User: What chemical problem does a binder face on ribosomal RNA large subunit methyltransferase H from Sulfobacillus? I am starting from a 93-residue minibinder.

Target sequence: MRIRLLTVGKPRDPRLVTLTEEYLSRLPGWQWQWDWIKDEAHGDDAVERTLRDEKERLTSRIKPDDYLVLLDVEGQAVTSPQLAERLAKWLQAGRRVTFLVGGSYGVHSDLQRRADWRWSLSQLTFPHALVPLLVSEQIYRAWTIMKGHPYHKA

Starting binder: HSPEEDAEDAEAAKEVIEIAKEYGIDTSGVSSLPKAVVSADDEDREAMAETLRFIKKLNRYAKENGDEENFRHMLIALMKYLGLFVEEYEAAQ

Structure prediction before any mutation:
């Protein structure tokens, strides 16, 4: 299976990067990559300009046949077993699954409409730098549930 | 880093360690203020302090919604980032 993190920015702290990649590397036989665009936010009084600029750069990296999962606090919350069910369906479909993490202001509405699924990790707003780590951990946990691996119970 | 900021971060770290104990996570060998938080530059330190405070919110949310098992896994990942499992971070340095 092919999965990708597509993020606005990448955490400065190498420990966040290493841990995120460690969880993704636990998925046997899966191809994963982490792509990012430079975080060039224009400040709080230029939010719409920031979102448009990010949308253009992000859209150039998204193919029409990608399955796009948008991380969105207003998206659908799922249990770990429900995420495992989605993961199993994605495996059967054979499309690349792209997990999109927007910047501090989210993403442009055009990308919200493009998303095939909007996923909420929690109704709480997460610190932006933590989202890749938690997404990768949740993907690994869902995989372990699908396979019956004891990690998910520990 | 001011003495007041260090005291606040240390108290937040103690609270996270107590939360981890409630979830059965082994916290032996963890200091009350992780070395990674103390040594970080101002931006990284602020992000780690925000993470400590966020863990408390996430714990309340998990208890209110019956999501404790999932939170426990997220907590382990976040504690690794914060250096509360010292061996892993020292090997990375």
């Amino acid at each position: 299976m092919r999965i990708r993190l597509l993020t606005v920015g990448k955490p400065r702290d190498p420990r966040l990067v290493t841990l995120t990649e460690e969880y993704l590397s636990r998925l046997p036989g899966w191809q994963w990559q982490w792509d990012w665009i430079k975080d060039e936010a224009h400040g709080d009084d230029a939010v719409e300009r920031t979102l448009r600029d990010e949308k253009e750069r992000l859209t150039s990296r998204i193919k029409p046949d990608d399955y796009l999962v948008l991380l969105d606090v207003e998206g659908q919350a799922v249990t770990s077993p429900q995420l495992a069910e989605r993961l199993a369906k994605w495996l059967q479909a054979g499309r690349r699954v792209t997990f999109l993490v927007g910047g501090s202001y989210g993403v442009h509405s055009d990308l919200q409409r493009r998303a095939d699924w909007r996923w909420s990790l929690s109704q709480l707003t997460f610190p932006h730098a933590l989202v890749p780590l938690l997404v990768s951990e949740q993907i690994y946990r869902a995989w372990t549930i699908m396979k019956g691996h004891p990690y998910h119970k520990a | 880093h001011s003495p007041e900021e260090d005291a606040e971060d240390a108290e937040a770290a103690k609270e996270v360690i107590e939360i981890a104990k409630e979830y059965g996570i082994d916290t032996s060998g963890v200091s009350s203020l992780p070395k990674a938080v103390v040594s970080a530059d101002d931006e990284d330190r602020e992000a780690m302090a925000e993470t400590l405070r966020f863990i408390k919110k996430l714990n309340r949310y998990a208890k209110e919604n019956g999501d404790e098992e999932n939170f426990r896994h997220m907590l382990i990942a976040l504690m690794k980032y914060l250096g509360l499992f010292v061996e892993e971070y020292e090997a990375a340095q």

Reply: It has to cover greasy side chains while accommodating the charged and polar groups around them. The target presents Leu124, Phe126 and Pro127 on a loop and Leu130, Leu133 and Leu134 on a helix, with Arg12 and Arg141 among the surrounding charges. The binder meets this surface mainly with its third and fourth helices. All structures and binding effects here are computed, and none is measured.

User: How does mutating the binder's Arg72 to Thr alter the interaction?

Reply: The predicted interaction is essentially unaltered. Arg72, in the fourth helix, hydrogen bonds to the backbone of the target's Ala154, while Thr makes no lasting contact. That bond to the end of the target chain seems dispensable. The starting binder remains the best design so far.

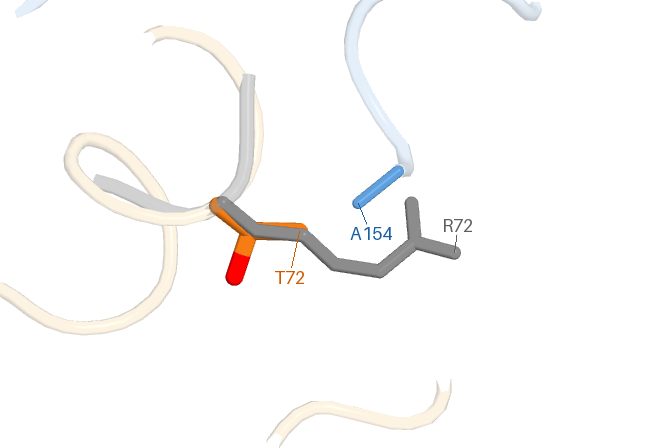
Arg72 to Thr near Ala154, with the old side chain in gray, the new one in orange and the target in blue. Dashes in these pictures mark polar contacts in a single prediction; only those that persist from model to model count as bonds in the text.

User: After the Tyr61 to Glu mutation, does binding go down?

Reply: No, predicted binding goes up, and this mutant becomes the best design so far. Tyr61, in the third helix, lies against the target's Gln123 and Leu124. Glu still touches Leu124 and adds hydrogen bonds to Ser122 and the Gln123 backbone, so a carboxylate may suit this loop's polar groups better than a ring. The binder's Asn70 also gains a hydrogen bond to the target's Ser80.

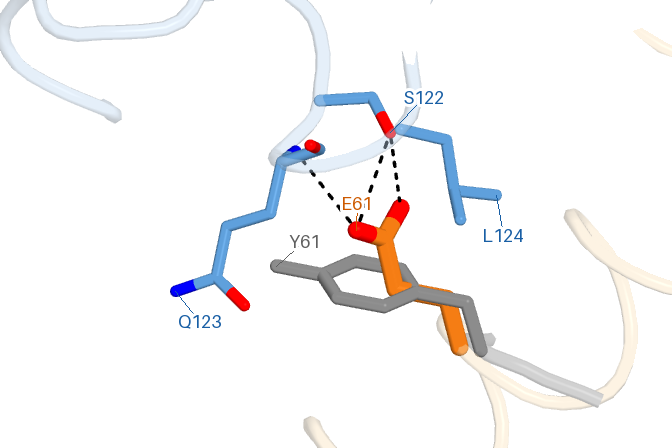
Tyr61 to Glu beside the target's Ser122, Gln123 and Leu124.

User: Does the Met74 to His mutant gain or lose affinity compared with the best design so far?

Reply: It loses a great deal of predicted affinity, so Met stays. Both side chains touch the target's Leu134 and Gln138 from the fourth helix. With His, however, the binder's Glu69 loses its salt bridge to Arg141, and Arg72 and His73 lose hydrogen bonds to the target backbone. A rigid, polar ring probably fits less well here than flexible, greasy Met.

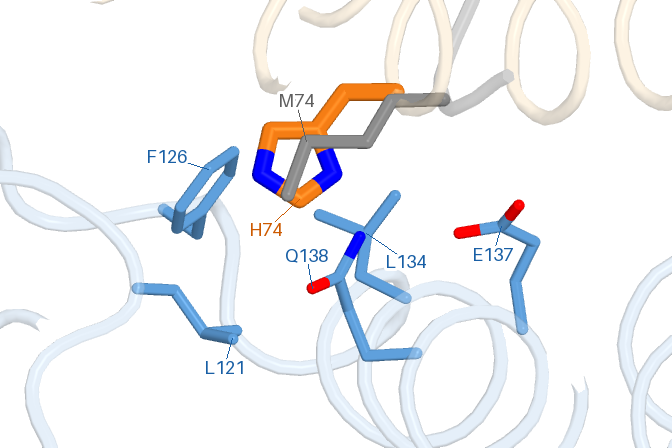
Met74 to His among the target's Leu121, Phe126, Leu134, Glu137 and Gln138.

User: Does Lys80 to Arg undermine what the binder already does well?

Reply: No, it keeps pace in the predictions, and Lys is retained. Both rest against the target's Leu19 from the fourth helix, near the like charge of Arg26. Arg adds a salt bridge to Glu22 and a hydrogen bond to Tyr23, but the binder's Asn70, Arg72 and His73 lose hydrogen bonds, which may cancel the benefit.

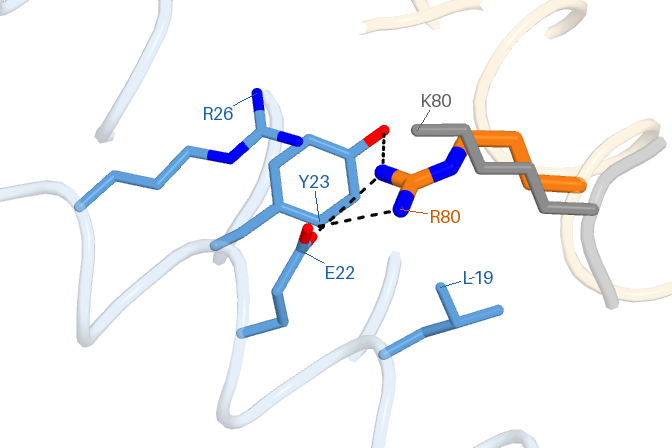
Lys80 to Arg near the target's Leu19, Glu22, Tyr23 and Arg26.

User: Met74 to Asp would impair recognition of the target. True?

Reply: True, predicted recognition is severely impaired, and Met stays. Asp still touches the target's Leu134 and forms a salt bridge with Arg141, but it sits near negatively charged Glu137. The binder also loses Glu69's bridge to Arg141 and Asn70's hydrogen bond to Gln138. Together with the His mutant, this suggests that the position favors a nonpolar side chain.

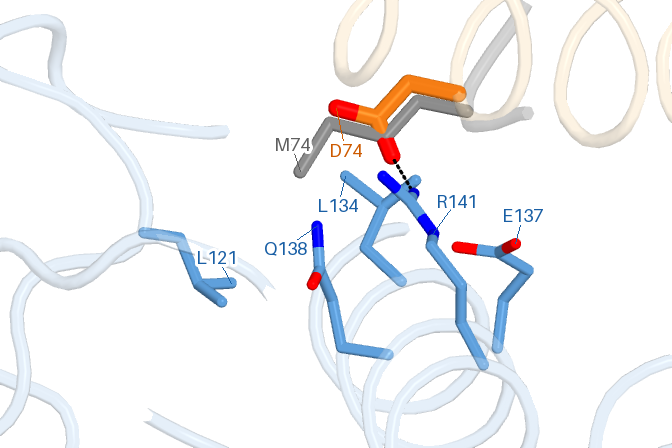
Met74 to Asp near the target's Leu134, Glu137, Gln138 and Arg141.

User: Suppose Glu50 is changed to Ala. Is this a poorer binder?

Reply: Yes, it is predicted to be poorer, so Glu is kept. Glu50, in the third helix, leans on the target's Pro127, whereas Ala has no stable contact. Even a charged side chain has carbon atoms that can cover a proline ring, and Ala is probably too short to do so.

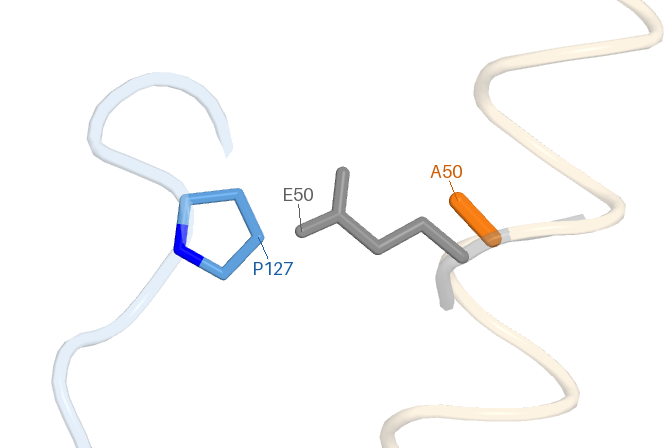
Glu50 to Ala beside the target's Pro127.

User: What does Tyr81 to Val do to the interaction?

Reply: The predicted interaction is greatly diminished, and Tyr stays. From the fourth helix, Tyr81 spans the target's Asp13, Leu16 and Leu130, a reach that short, branched Val probably cannot match. The mutant has no reliable modelled placement on the target, so its contacts are uncertain.

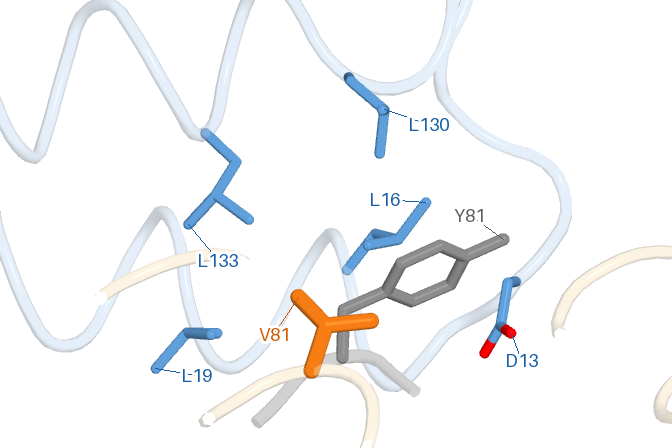
Tyr81 to Val near the target's Asp13, Leu16, Leu19, Leu130 and Leu133.

User: With His73 mutated to Phe, does binding drop?

Reply: No, predicted binding stays level, and His is retained. This fourth-helix residue lies against the target's Arg141, Tyr151 and His152 and hydrogen bonds to them. Phe gives up those bonds but covers the same residues and reaches Ala154. A flat ring may matter more here than its polar atoms.

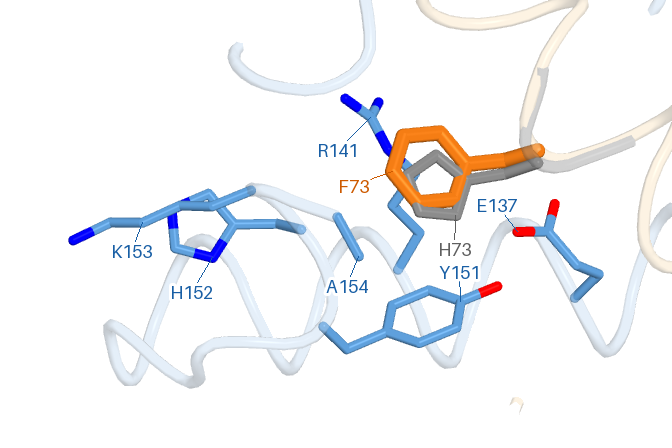
His73 to Phe beside the target's Arg141, Tyr151, His152 and Ala154.

User: Is affinity gained or lost with Ala77 to His?

Reply: Much of the predicted affinity is lost, so Ala stays. Ala77, in the fourth helix, nestles against the target's Tyr23 and Leu133. The His mutant yields no trustworthy bound arrangement. Crowding is a plausible cause, since a ring needs far more room than a methyl group.

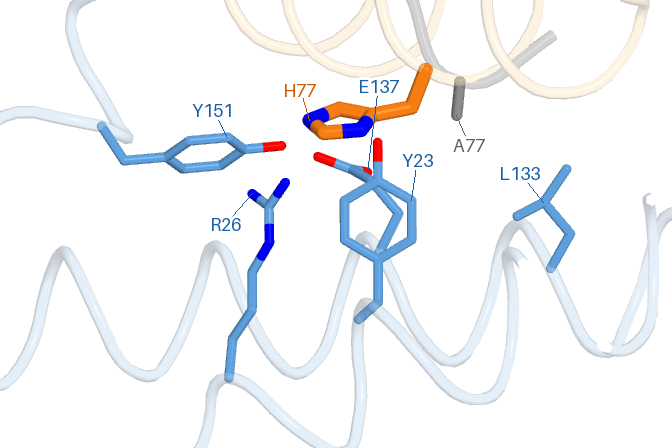
Ala77 to His, overlaid on the earlier design's pose, near the target's Tyr23, Leu133 and Glu137.

User: Does Glu61 to Phe undermine the best design so far?

Reply: Yes, it badly undermines predicted binding, and Glu is kept. Phe touches the target's Gln123 and Leu124, as Tyr does, but cannot form Glu's hydrogen bonds to Ser122 and the Gln123 backbone. Both aromatic residues fare worse than Glu, which suggests that this loop prefers a flexible hydrogen bond acceptor.

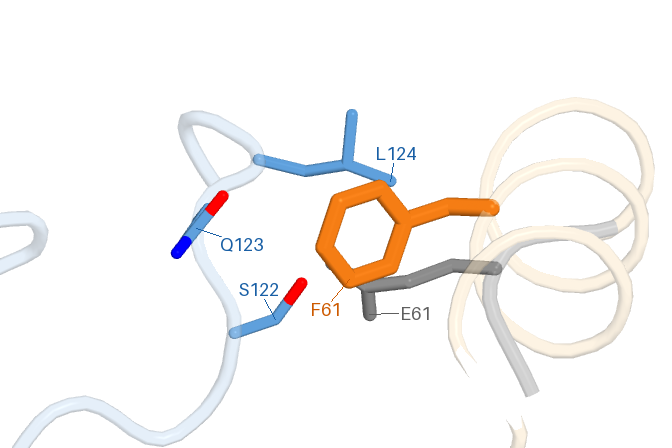
Glu61 to Phe beside the target's Ser122, Gln123 and Leu124.

User: True or false: Asn70 to Tyr would impair recognition.

Reply: True, the predicted impairment is large, so Asn stays. From the fourth helix, Asn70 hydrogen bonds to the target's Ser80, Gln138 and Arg141, while Tyr only rests against Arg141. The binder's Phe54 also loses contact with Pro127, and Glu61 loses its bond to Ser122. The bulky ring may be shifting the whole binder.

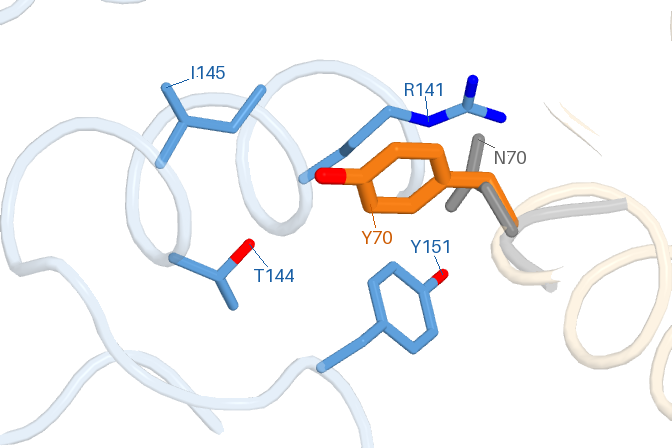
Asn70 to Tyr, with the old binder overlaid on the new pose, near the target's Arg141, Thr144, Ile145 and Tyr151.

User: If Ala92 becomes Glu, does the design bind more poorly?

Reply: No, it is expected to bind about as well as before, and Ala is retained. Neither side chain has a lasting target contact from this far end of the fourth helix. The binder's Glu88 gains a salt bridge to the target's Arg26, without an evident payoff.

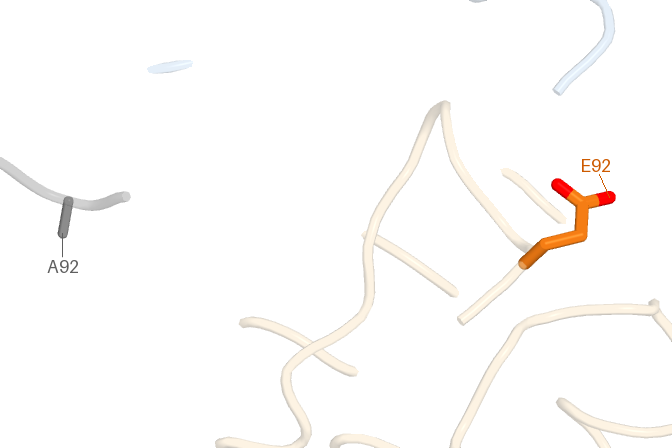
Ala92 to Glu, with the old binder overlaid on the new pose and no target residue near enough to draw.

User: How does the Leu84 to Asp mutation alter the interaction?

Reply: The predicted interaction is greatly enhanced, and this mutant, which keeps Glu61, becomes the best design so far. Leu84, in the fourth helix, has no lasting contact, whereas Asp meets the target's Arg15. The binder's Asp44 switches its salt bridge from Arg12 to Arg15, and Asp41 lets go of Arg12. Its Lys57 and Met74 gain contacts with the target's Leu124 and Phe126, respectively. Negative charge near Arg15 may help seat the binder, although Asp84 itself shows no salt bridge.

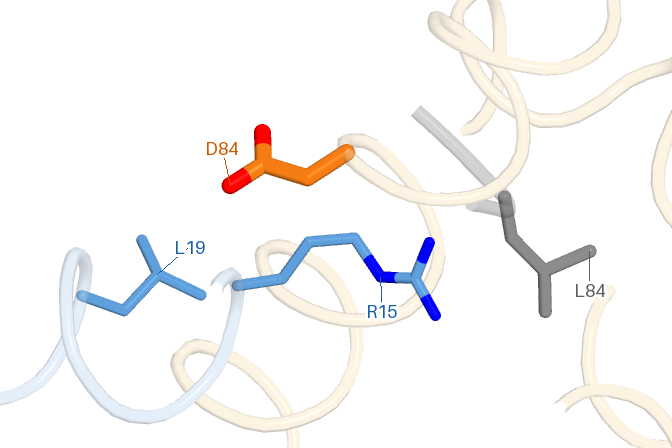
Leu84 to Asp, with the old binder overlaid on the new pose, near the target's Arg15 and Leu19.

User: Does binding go down after Leu58 to Met?

Reply: No, it stays level in the predictions, and Leu is kept. Both residues touch the target's Leu124 from the third helix, so one medium-sized nonpolar side chain appears to stand in for the other.

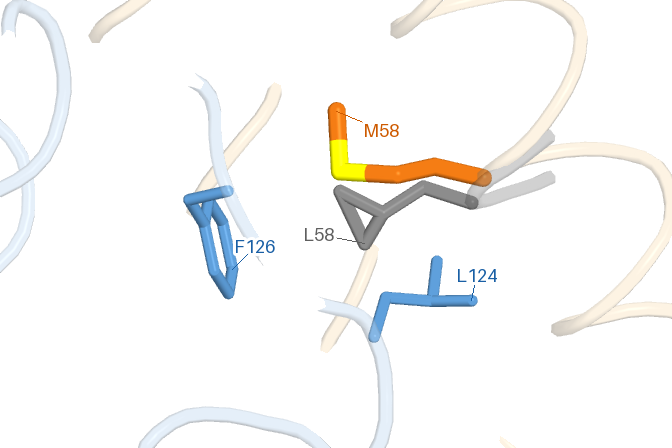
Leu58 to Met beside the target's Leu124 and Phe126.

User: With Asp84 now present, does Tyr81 to Val gain or lose affinity?

Reply: It loses heavily in predicted affinity, and Tyr stays. Here Tyr81 hydrogen bonds to the target's Asp13 and also lies against Arg15, Leu16 and Leu130. Val reaches only Leu16. Its poor showing in both backgrounds suggests that the ring's reach matters with or without Asp84.

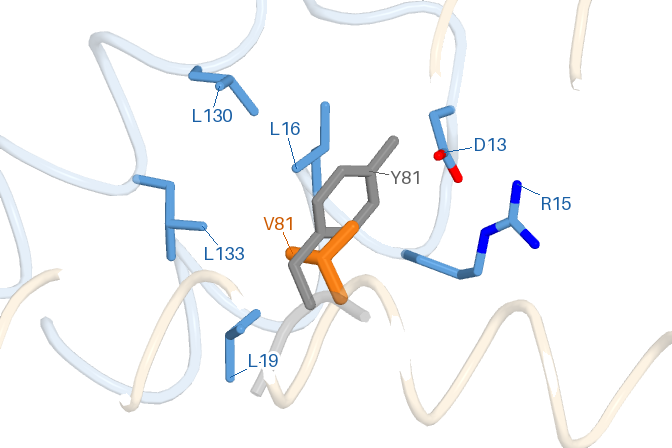
Tyr81 to Val near the target's Asp13, Arg15, Leu16 and Leu130.

User: Does Glu88 to Asp undermine the interface?

Reply: No, predicted binding keeps pace, and Glu is retained. Glu88, in the fourth helix, both leans on the target's Arg15 and forms a salt bridge with it. The shorter Asp keeps just the bridge, so charge seems more important than length.

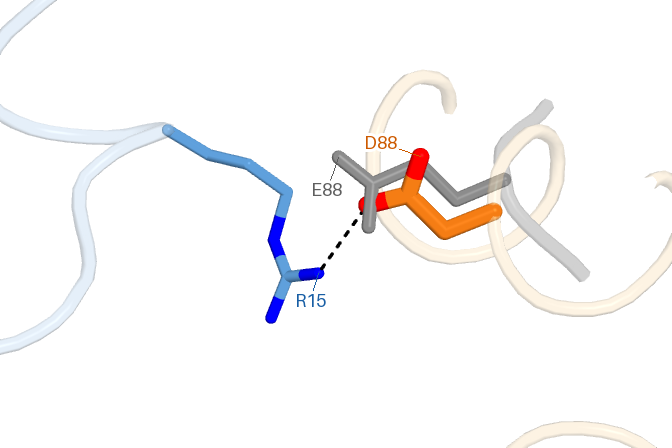
Glu88 to Asp beside the target's Arg15.

User: Leu58 to His would impair recognition. Is that true?

Reply: No, predicted recognition stays steady, and Leu is kept. His preserves the contact with the target's Leu124 and adds a hydrogen bond to Ser122, while the binder's Lys57 loses touch with Leu124. Since Leu, Met and His perform alike, the position appears to accept varied side chains that reach Leu124.

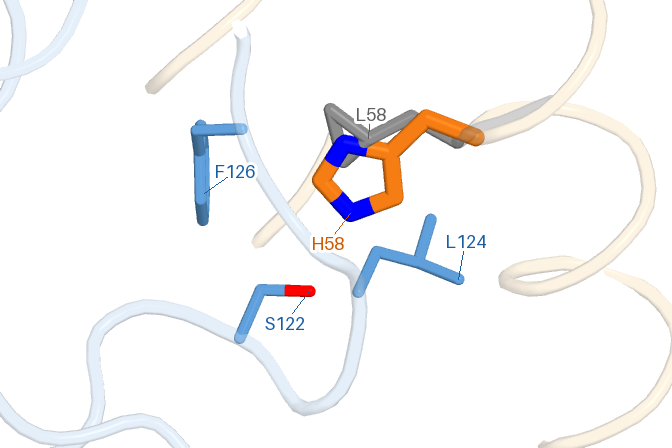
Leu58 to His near the target's Ser122, Leu124 and Phe126.

User: Which design is best overall, and what does this target want from a binder?

Reply: The best carries Tyr61 to Glu and Leu84 to Asp. It is predicted to bind far better than the starting binder, with a confidently modelled interface.

Final binder: HSPEEDAEDAEAAKEVIEIAKEYGIDTSGVSSLPKAVVSADDEDREAMAETLRFIKKLNREAKENGDEENFRHMLIALMKYLGDFVEEYEAAQ

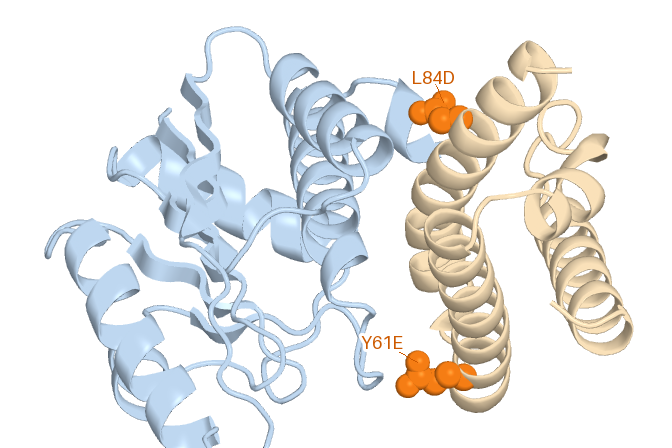
The final complex, with the target in pale blue, the binder in pale orange and side chains that differ from the start as orange spheres.

The predictions favor a nonpolar center on the binder, with Met74 against the target's Phe126 and Leu134, small Ala77 against Leu133, and the large ring of Tyr81 reaching from Asp13 to Leu130. The binder's Phe54 and Leu78 also cover this patch, though neither is tested by mutation.

Around that center, they favor acidic residues facing the target's Arg15, notably Asp84 with Glu or Asp at 88, and a side chain at 50 long enough to reach Pro127. Glu is preferred at 61 and Asn over Tyr at 70, although their hydrogen bonds do not persist in the final model, which leaves the reasons less certain. Binder positions 58, 72, 73, 80 and 92 tolerate the changes tried.

The predictions argue against polar or charged residues at 74, bulk at 70 or 77, aromatic rings at 61, and shortened side chains at 50 or 81. A new salt bridge or hydrogen bond alone is no assurance of better predicted binding, especially when contacts elsewhere are lost.